Designing a minibinder against a DUF1840 family protein

The target is a DUF1840 family protein from Gammaproteobacteria: MITFTTPSWSALSYLQQSGEQMLQMMNCNTQTYMADSAQTIKKSTGIIPAEDVATAIALLQQRSRLADEVQQQQDDMQHELAELPAELQEEPLPSASTRAFPLLELLQAAHNAQEPVIWQHST

The starting binder is: SEEEFEEQKKEFQALQDRLDEYLLKALDNKEDKKIIRKLAYLYNKYNKSFDKFLDTGEVDEAFEILMEAIEKVLDELQ

Folding the sequences together gives this model.
């Protein structure tokens, strides 16, 4: 799991895949390059400095909308190829915008308080 | 090297930012459905390849070909 914290808000946890998606949308540095082994290693924790929180909000809002559109285009193509009504398919997964909304609330609280946001990998 | 990794990361981020811009503009302008579908496909493929680069530190031939194809498409839409 990935857990997001800021002093003025309740901690928020995501399942690993959703949390990693949120971090990527915000351009968080989640990798450390190991020159001695020529490979990357995932960081266990990171920080969004207070001065970068506004940018993270804008990126998350924009990219979660774009991810929704990508999913919509993929769903449309699947239905056209399968020739099945959409309502007879699997139950839809929550959209990226829906999953991002709690994090946007946390980020907004951090922005208003001029506080950083810490993220960490938790098991 | 670490410097090469960070330099490549910046380059790949810049192309991601261009893809963000073009797809967003296409949606806001209500562009042709085929254009939006093509941009969404390329955006998804690019993000998956970029994630693989972040995980491995490596750029394979398929990723290089994808980037060239994307740049060509974006230049034609400009």
């Amino acid at each position: 799991m990935i857990t997001f914290t800021t002093p003025s808000w309740s901690a928020l946890s995501y399942l690993q895949q959703s949390g990693e998606q949120m971090l990527q949308m915000m351009n968080c540095n989640t990798q450390t390059y190991m020159a001695d082994s020529a490979q990357t290693i995932k960081k266990s924790t990171g920080i969004i400095p207070a001065e970068d929180v506004a940018t993270a909000i804008a990126l998350l809002q924009q990219r979660s909308r774009l991810a929704d559109e990508v999913q919509q285009q993929q769903d449309d193509m699947q239905h056209e190829l399968a020739e099945l009504p959409a309502e007879l398919q699997e139950e839809p997964l929550p959209s990226a915008s829906t999953r991002a909304f709690p994090l946007l609330e946390l980020l907004q609280a951090a922005h208003n308080a001029q506080e950083p946001v810490i993220w960490q990998h938790s098991t | 090297s670490e410097e090469e990794f960070e330099e490549q990361k910046k380059e790949f981020q810049a192309l991601q930012d261009r893809l963000d811009e073009y797809l967003l503009k296409a949606l806001d302008n209500k562009e042709d459905k085929k254009i939006i579908r093509k941009l969404a496909y390329l955006y998804n493929k690019y993000n998956k390849s970029f994630d693989k680069f972040l995980d491995t530190g490596e750029v394979d031939e398929a990723f290089e070909i994808l980037m060239e194809a994307i740049e060509k498409v974006l230049d034609e839409l400009q």

All structures and binding effects here come from computation; none has been measured in a laboratory.

1. Claim: S1M+R37L+A40Y+G57R binds better than the template, the best design so far and for now the starting binder. Agree or disagree? Prediction: disagree; it binds far worse, with no reliable pose. In the template's second helix, R37 forms a salt bridge with target E80, and A40 rests against target V70 and Q73. Leucine cannot keep that bridge, and tyrosine may crowd alanine's space. Loop residues S1 and G57 only graze the target. No single edit can be blamed.

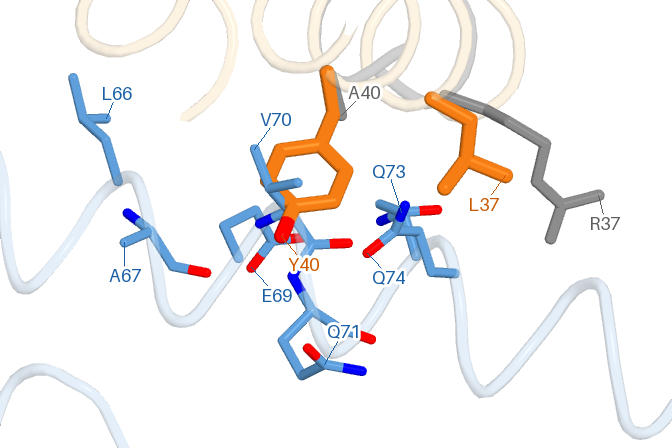
R37L and A40Y overlaid on the template near target V70 and Q73, with old side chains gray, new ones orange and target residues blue. The close-ups each come from a single predicted structure, whose polar contacts are dashed; the text follows the consensus of the predictions, so the two can differ.

2. Does F5T+Q13L+D20F+G57N enhance binding to the target? Prediction: no, it greatly reduces binding and leaves the pose uncertain. Along the template's first helix, F5 lies against target Y33 and T40, Q13 hydrogen-bonds to target N27, and D20 pairs with target R63. The candidate gives up an aromatic ring, a polar amide and a negative charge together, and any of these losses could matter.

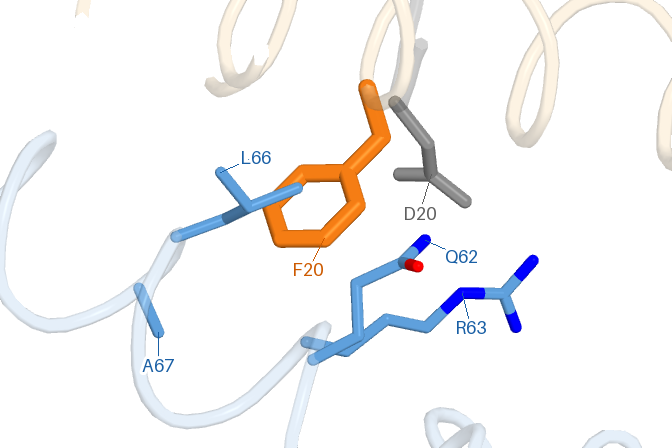
D20F overlaid on the template beside target R63 and L66.

3. Is binding diminished in Q13E+A40E+D51N+L54M? Prediction: yes, sharply, and no dependable pose emerges. The edits alter Q13's hydrogen-bonding group and put a charge where A40 meets hydrophobic target V70, near acidic target E69. That charge is a plausible problem, though the accompanying edits prevent a firm conclusion.

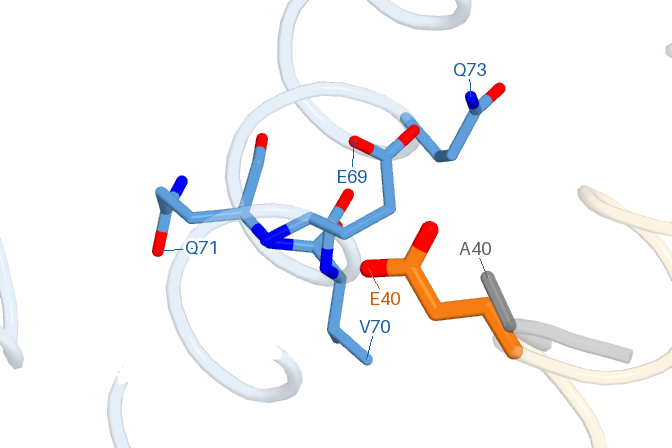
A40E overlaid on the template near target E69, V70 and Q73.

4. How does I36H bind compared with the template? Prediction: much more weakly, without a trustworthy pose. I36, in the binder's second helix, only brushes target E69 and Q73, so its contacts do little to explain the loss. Isoleucine may support local packing that the more polar histidine cannot.

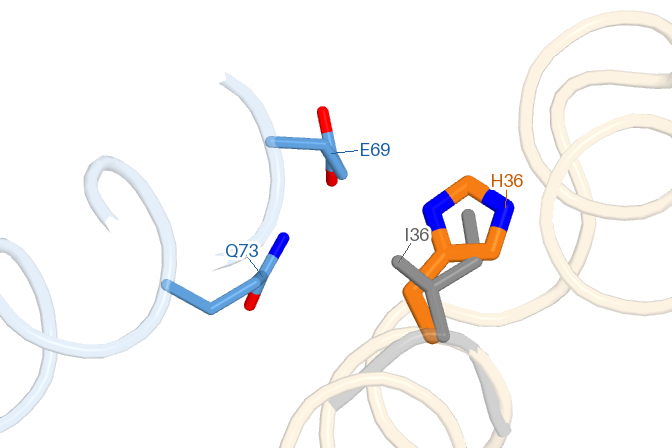
I36H beside target E69 and Q73.

5. What happens to binding when the binder carries R37H? Prediction: it probably deteriorates greatly, and the pose becomes uncertain. The binder's R37 lies against target M77 and reaches target E80 with its positive tip. Histidine is shorter and mostly neutral, so this lone edit suggests that arginine's reach or charge matters.

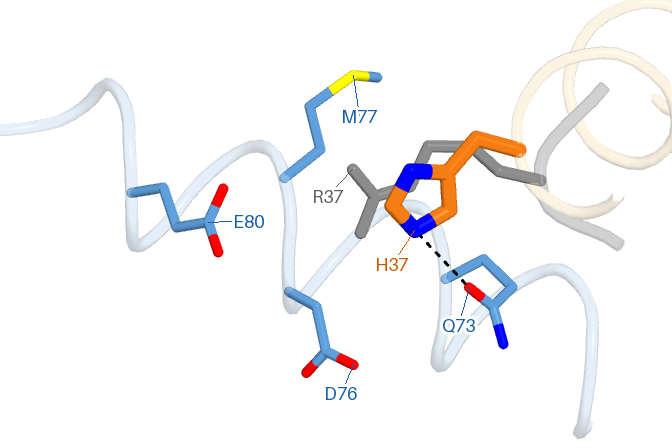
R37H near target M77 and E80.

6. Would you judge L54K a better binder than the template? Prediction: no, it is poorer, with no convincing pose. L54, late in the binder's second helix, hydrogen-bonds through the backbone to T40 on a target strand. Lysine could do the same, so the cause may lie in replacing a hydrophobic side chain that holds this segment in place.

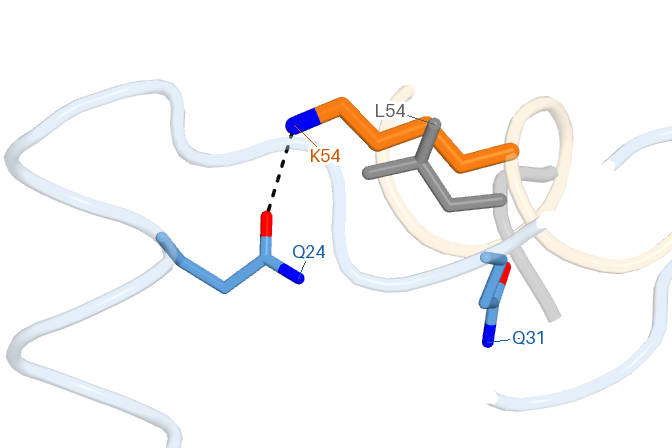
L54K near target Q24 and Q31.

7. Claim: E2D+L23Q+Y43F+N44T binds better than the template. Agree or disagree? Prediction: disagree; it binds far worse and cannot be placed reliably. In the template, L23, Y43 and N44 together cover target L66 and V70, while E2 leans on target Y33. Polar glutamine at 23 seems ill suited to that hydrophobic patch, but its effect is not isolated.

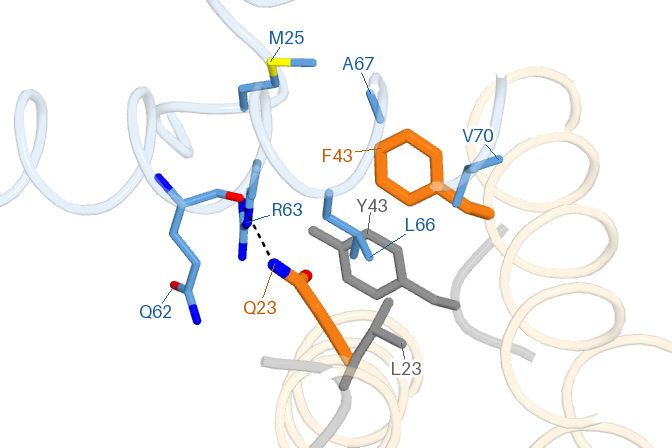
L23Q and Y43F near target L66 and V70.

8. Does K9Q+R37Q+N44H+D55E enhance binding? Prediction: no, it reduces binding. The binder's Q9 keeps the hydrogen bond to target N29, but Q37 loses the E80 salt bridge and H44 only skims target V70 and Q74. E55 retains the backbone bond to target T40 while losing the bond to Q31. A new hydrogen bond from binder D51 to target Q24 apparently fails to compensate.

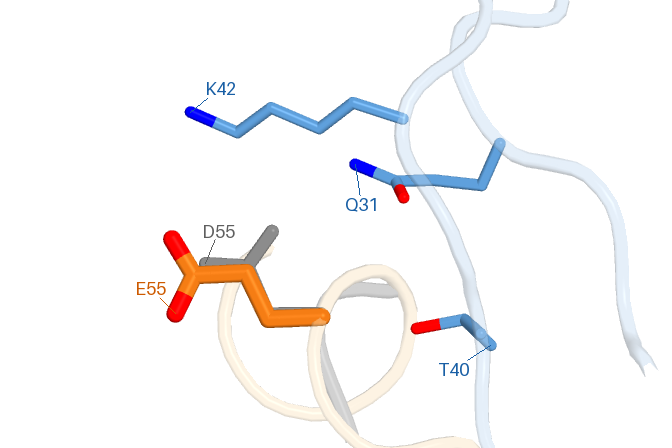
D55E near target Q31, T40 and K42.

9. Is binding diminished in D20E? Prediction: no, it is about unchanged. The longer acid keeps the salt bridge to target R63 and the contact with L66, and adds a hydrogen bond to Q62. Meanwhile binder D17 loses its own bridge to R63, so gain and loss may cancel. The template keeps D20.

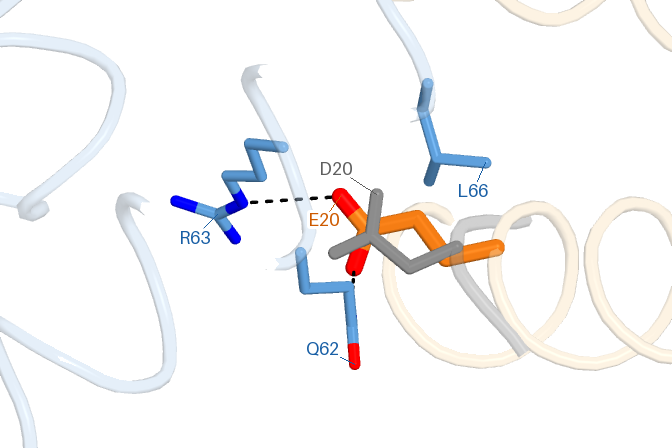
D20E beside target Q62, R63 and L66.

10. How does L23F bind compared with the template? Prediction: much more tightly. In the binder's first helix, L23 contacts target L66, whereas phenylalanine extends to target E69 as well. Its broad ring probably covers this helical surface more fully, outweighing the lost hydrogen bond between binder Q16 and target R63. This candidate becomes the template.

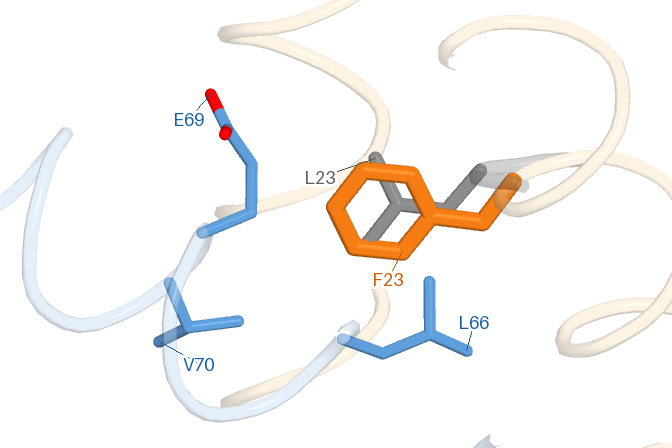
L23F beside target L66, E69 and V70.

11. What happens to binding with F5Y+E7R+D51S+V73Y? Prediction: it probably improves. The binder's Y5 preserves aromatic packing against target Y33 and T40, S51 grazes target Q24 as D51 did, and positions 7 and 73 make no lasting target contact before or after. Binder F23 now also reaches target V70, which may explain the gain, though no one edit can take credit. All four edits enter the template.

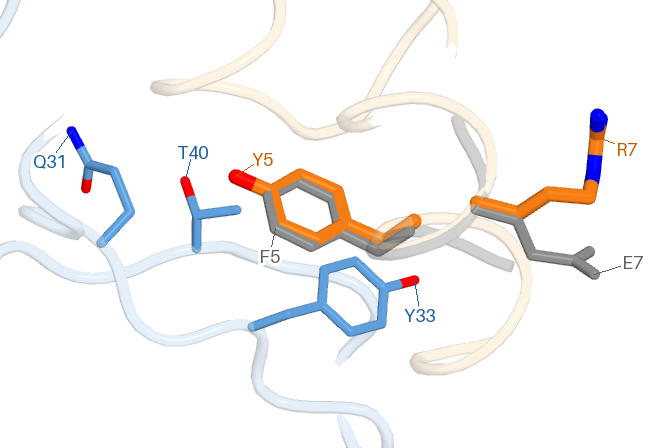
F5Y and E7R, with target Q31, Y33 and T40.

12. Is K38R a better binder than the template? Prediction: no, they are on par. This second-helix position holds no steady contact with the target as either lysine or arginine, and the positive charge is preserved. The template keeps K38.

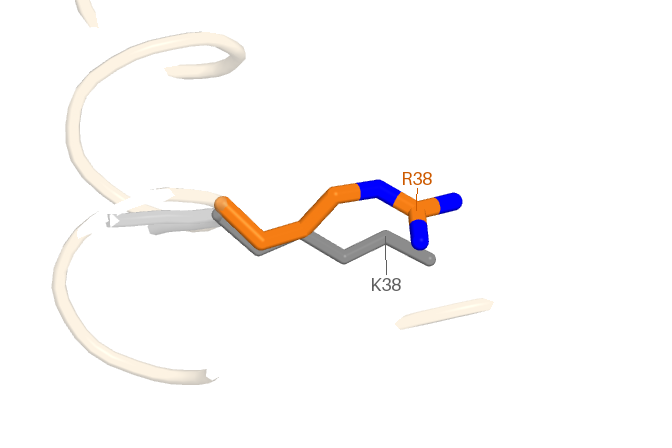
K38R, with no target residue near enough to draw.

13. Claim: F23L+R37G+N44A+D55K binds better than the template. Agree or disagree? Prediction: disagree; it binds far worse. The binder's L23 keeps target L66 but lets go of E69 and V70, G37 loses the E80 bridge, and A44 scarcely meets V70. K55 keeps the backbone bond to target T40 but not the bond to Q31. Binder I36 also loses its packing against E69, while S51 gains a hydrogen bond to target Q24. The damage may well be shared.

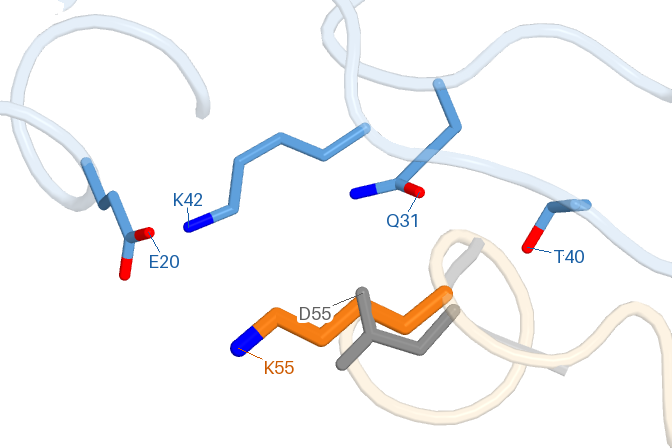
D55K near target E20, Q31, T40 and K42.

14. Does Y5T+D20Y+N44Q+S51E enhance binding? Prediction: no, it greatly reduces binding, leaving no credible pose. As in candidate 2, the binder loses both the ring facing target Y33 and the acid at 20 facing target R63, so their effects remain entangled. Lengthening binder N44 beside target V70 could also contribute.

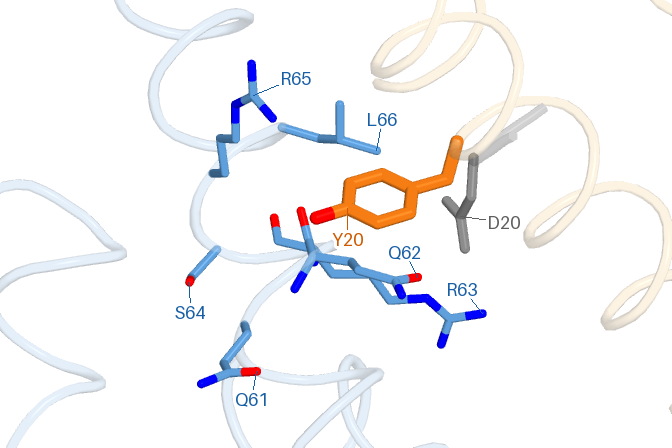
D20Y overlaid on the template near target Q62, R63 and L66.

15. Is binding diminished in N47V? Prediction: no, it stays about level. N47, in the binder's second helix, lightly touches target Q24, and V47 makes a backbone hydrogen bond to it. An added bond evidently need not improve the modelled binding. The template keeps N47.

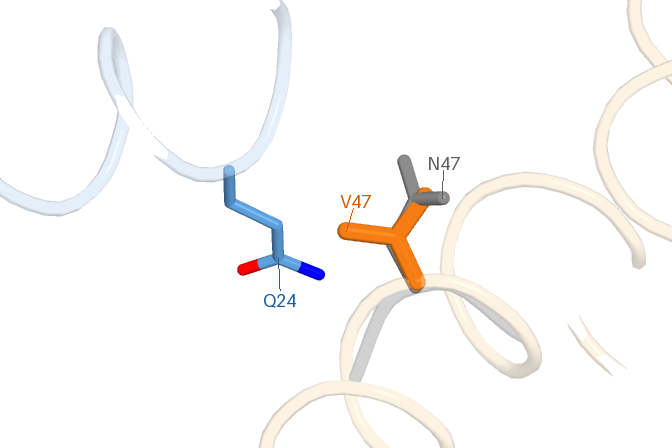
N47V beside target Q24.

16. How does D60S bind compared with the template? Prediction: about as the template does. Neither side chain in this binder loop engages the target steadily, which fits a dispensable charge. The edit is not carried forward.

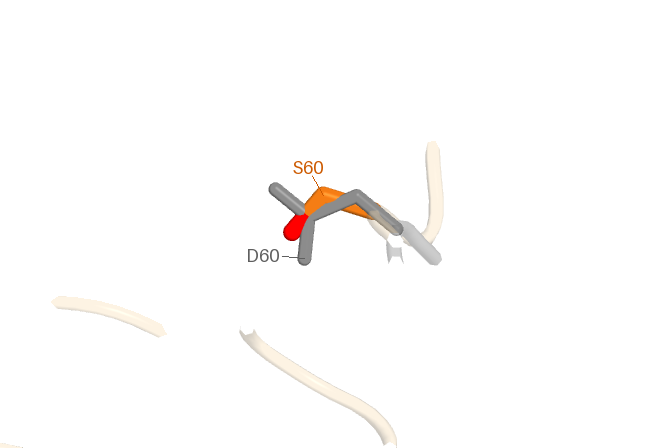
D60S, with no target residue within drawing range.

17. What happens to binding with L27F? Prediction: it probably deteriorates greatly. Leucine and phenylalanine at this first-helix position both lie against target E69, so the contacts do not explain the drop. One turn from binder F23, another rigid ring may simply fit poorly.

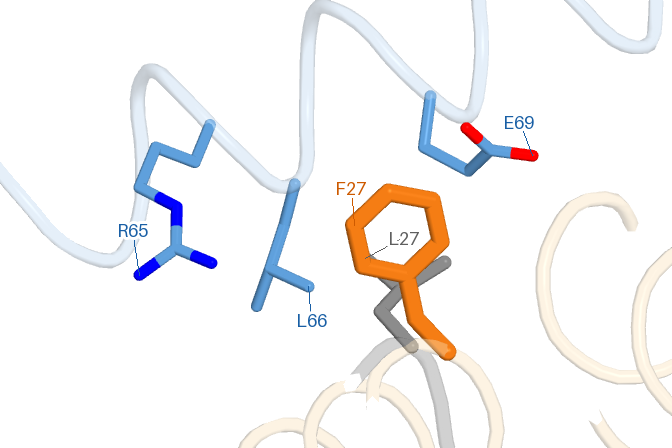
L27F near target R65, L66 and E69.

18. Would you expect F23L to bind better than the template? Prediction: no, it is a far poorer binder. Leucine retains target L66 but gives up E69 and V70, and binder I36 slips off E69, despite a new hydrogen bond from binder S51 to target Q24. Made alone, this reversal supports the value of the ring and could account for much of candidate 13's loss.

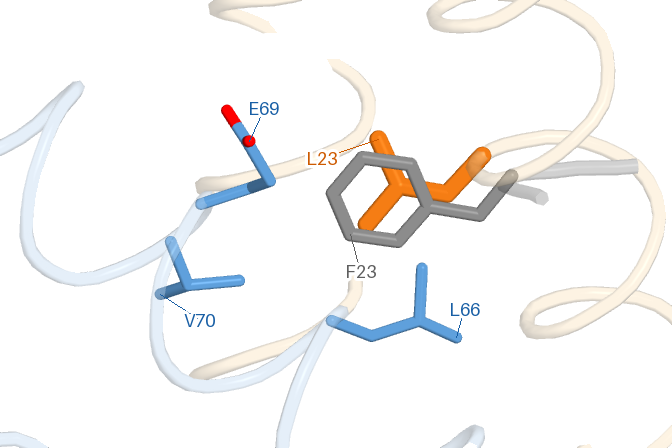
F23L beside target L66, E69 and V70.

The best design is candidate 11, carrying F5Y+E7R+L23F+D51S+V73Y. It is predicted to bind far better than the start, with a confidently modelled interface: SEEEYERQKKEFQALQDRLDEYFLKALDNKEDKKIIRKLAYLYNKYNKSFSKFLDTGEVDEAFEILMEAIEKYLDELQ

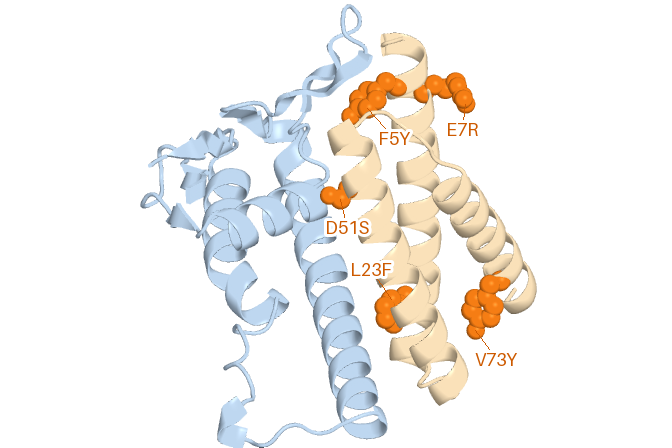
The final complex, with the target pale blue, the binder pale orange and side chains that differ from the start as orange spheres.

The predictions favor a binder that closely covers the target's helical patch at L66, E69 and V70. Phenylalanine at binder position 23 has the clearest support, surrounded by L24, L27, I36, small A40, Y43 and N44. Charged partners flank this patch: binder D17 and D20 for target R63, D28 for target R65, and R37 for target E80. Glutamate also serves at 20.

On the target's strands, the favored design sets an aromatic ring at binder position 5 against Y33 and T40, while binder L54 and D55 make backbone bonds to T40 and D55 also bonds to Q31. Binder K9 reaches the target's loop at N29.

The predictions argue against leucine at binder position 23, phenylalanine at 27, histidine at 36 or 37, and lysine at 54. Threonine at 5, aromatics at 20 and large residues at 40 are also suspect, although they appear only alongside other edits. The edits tried at 38, 47 and 60 make little computed difference.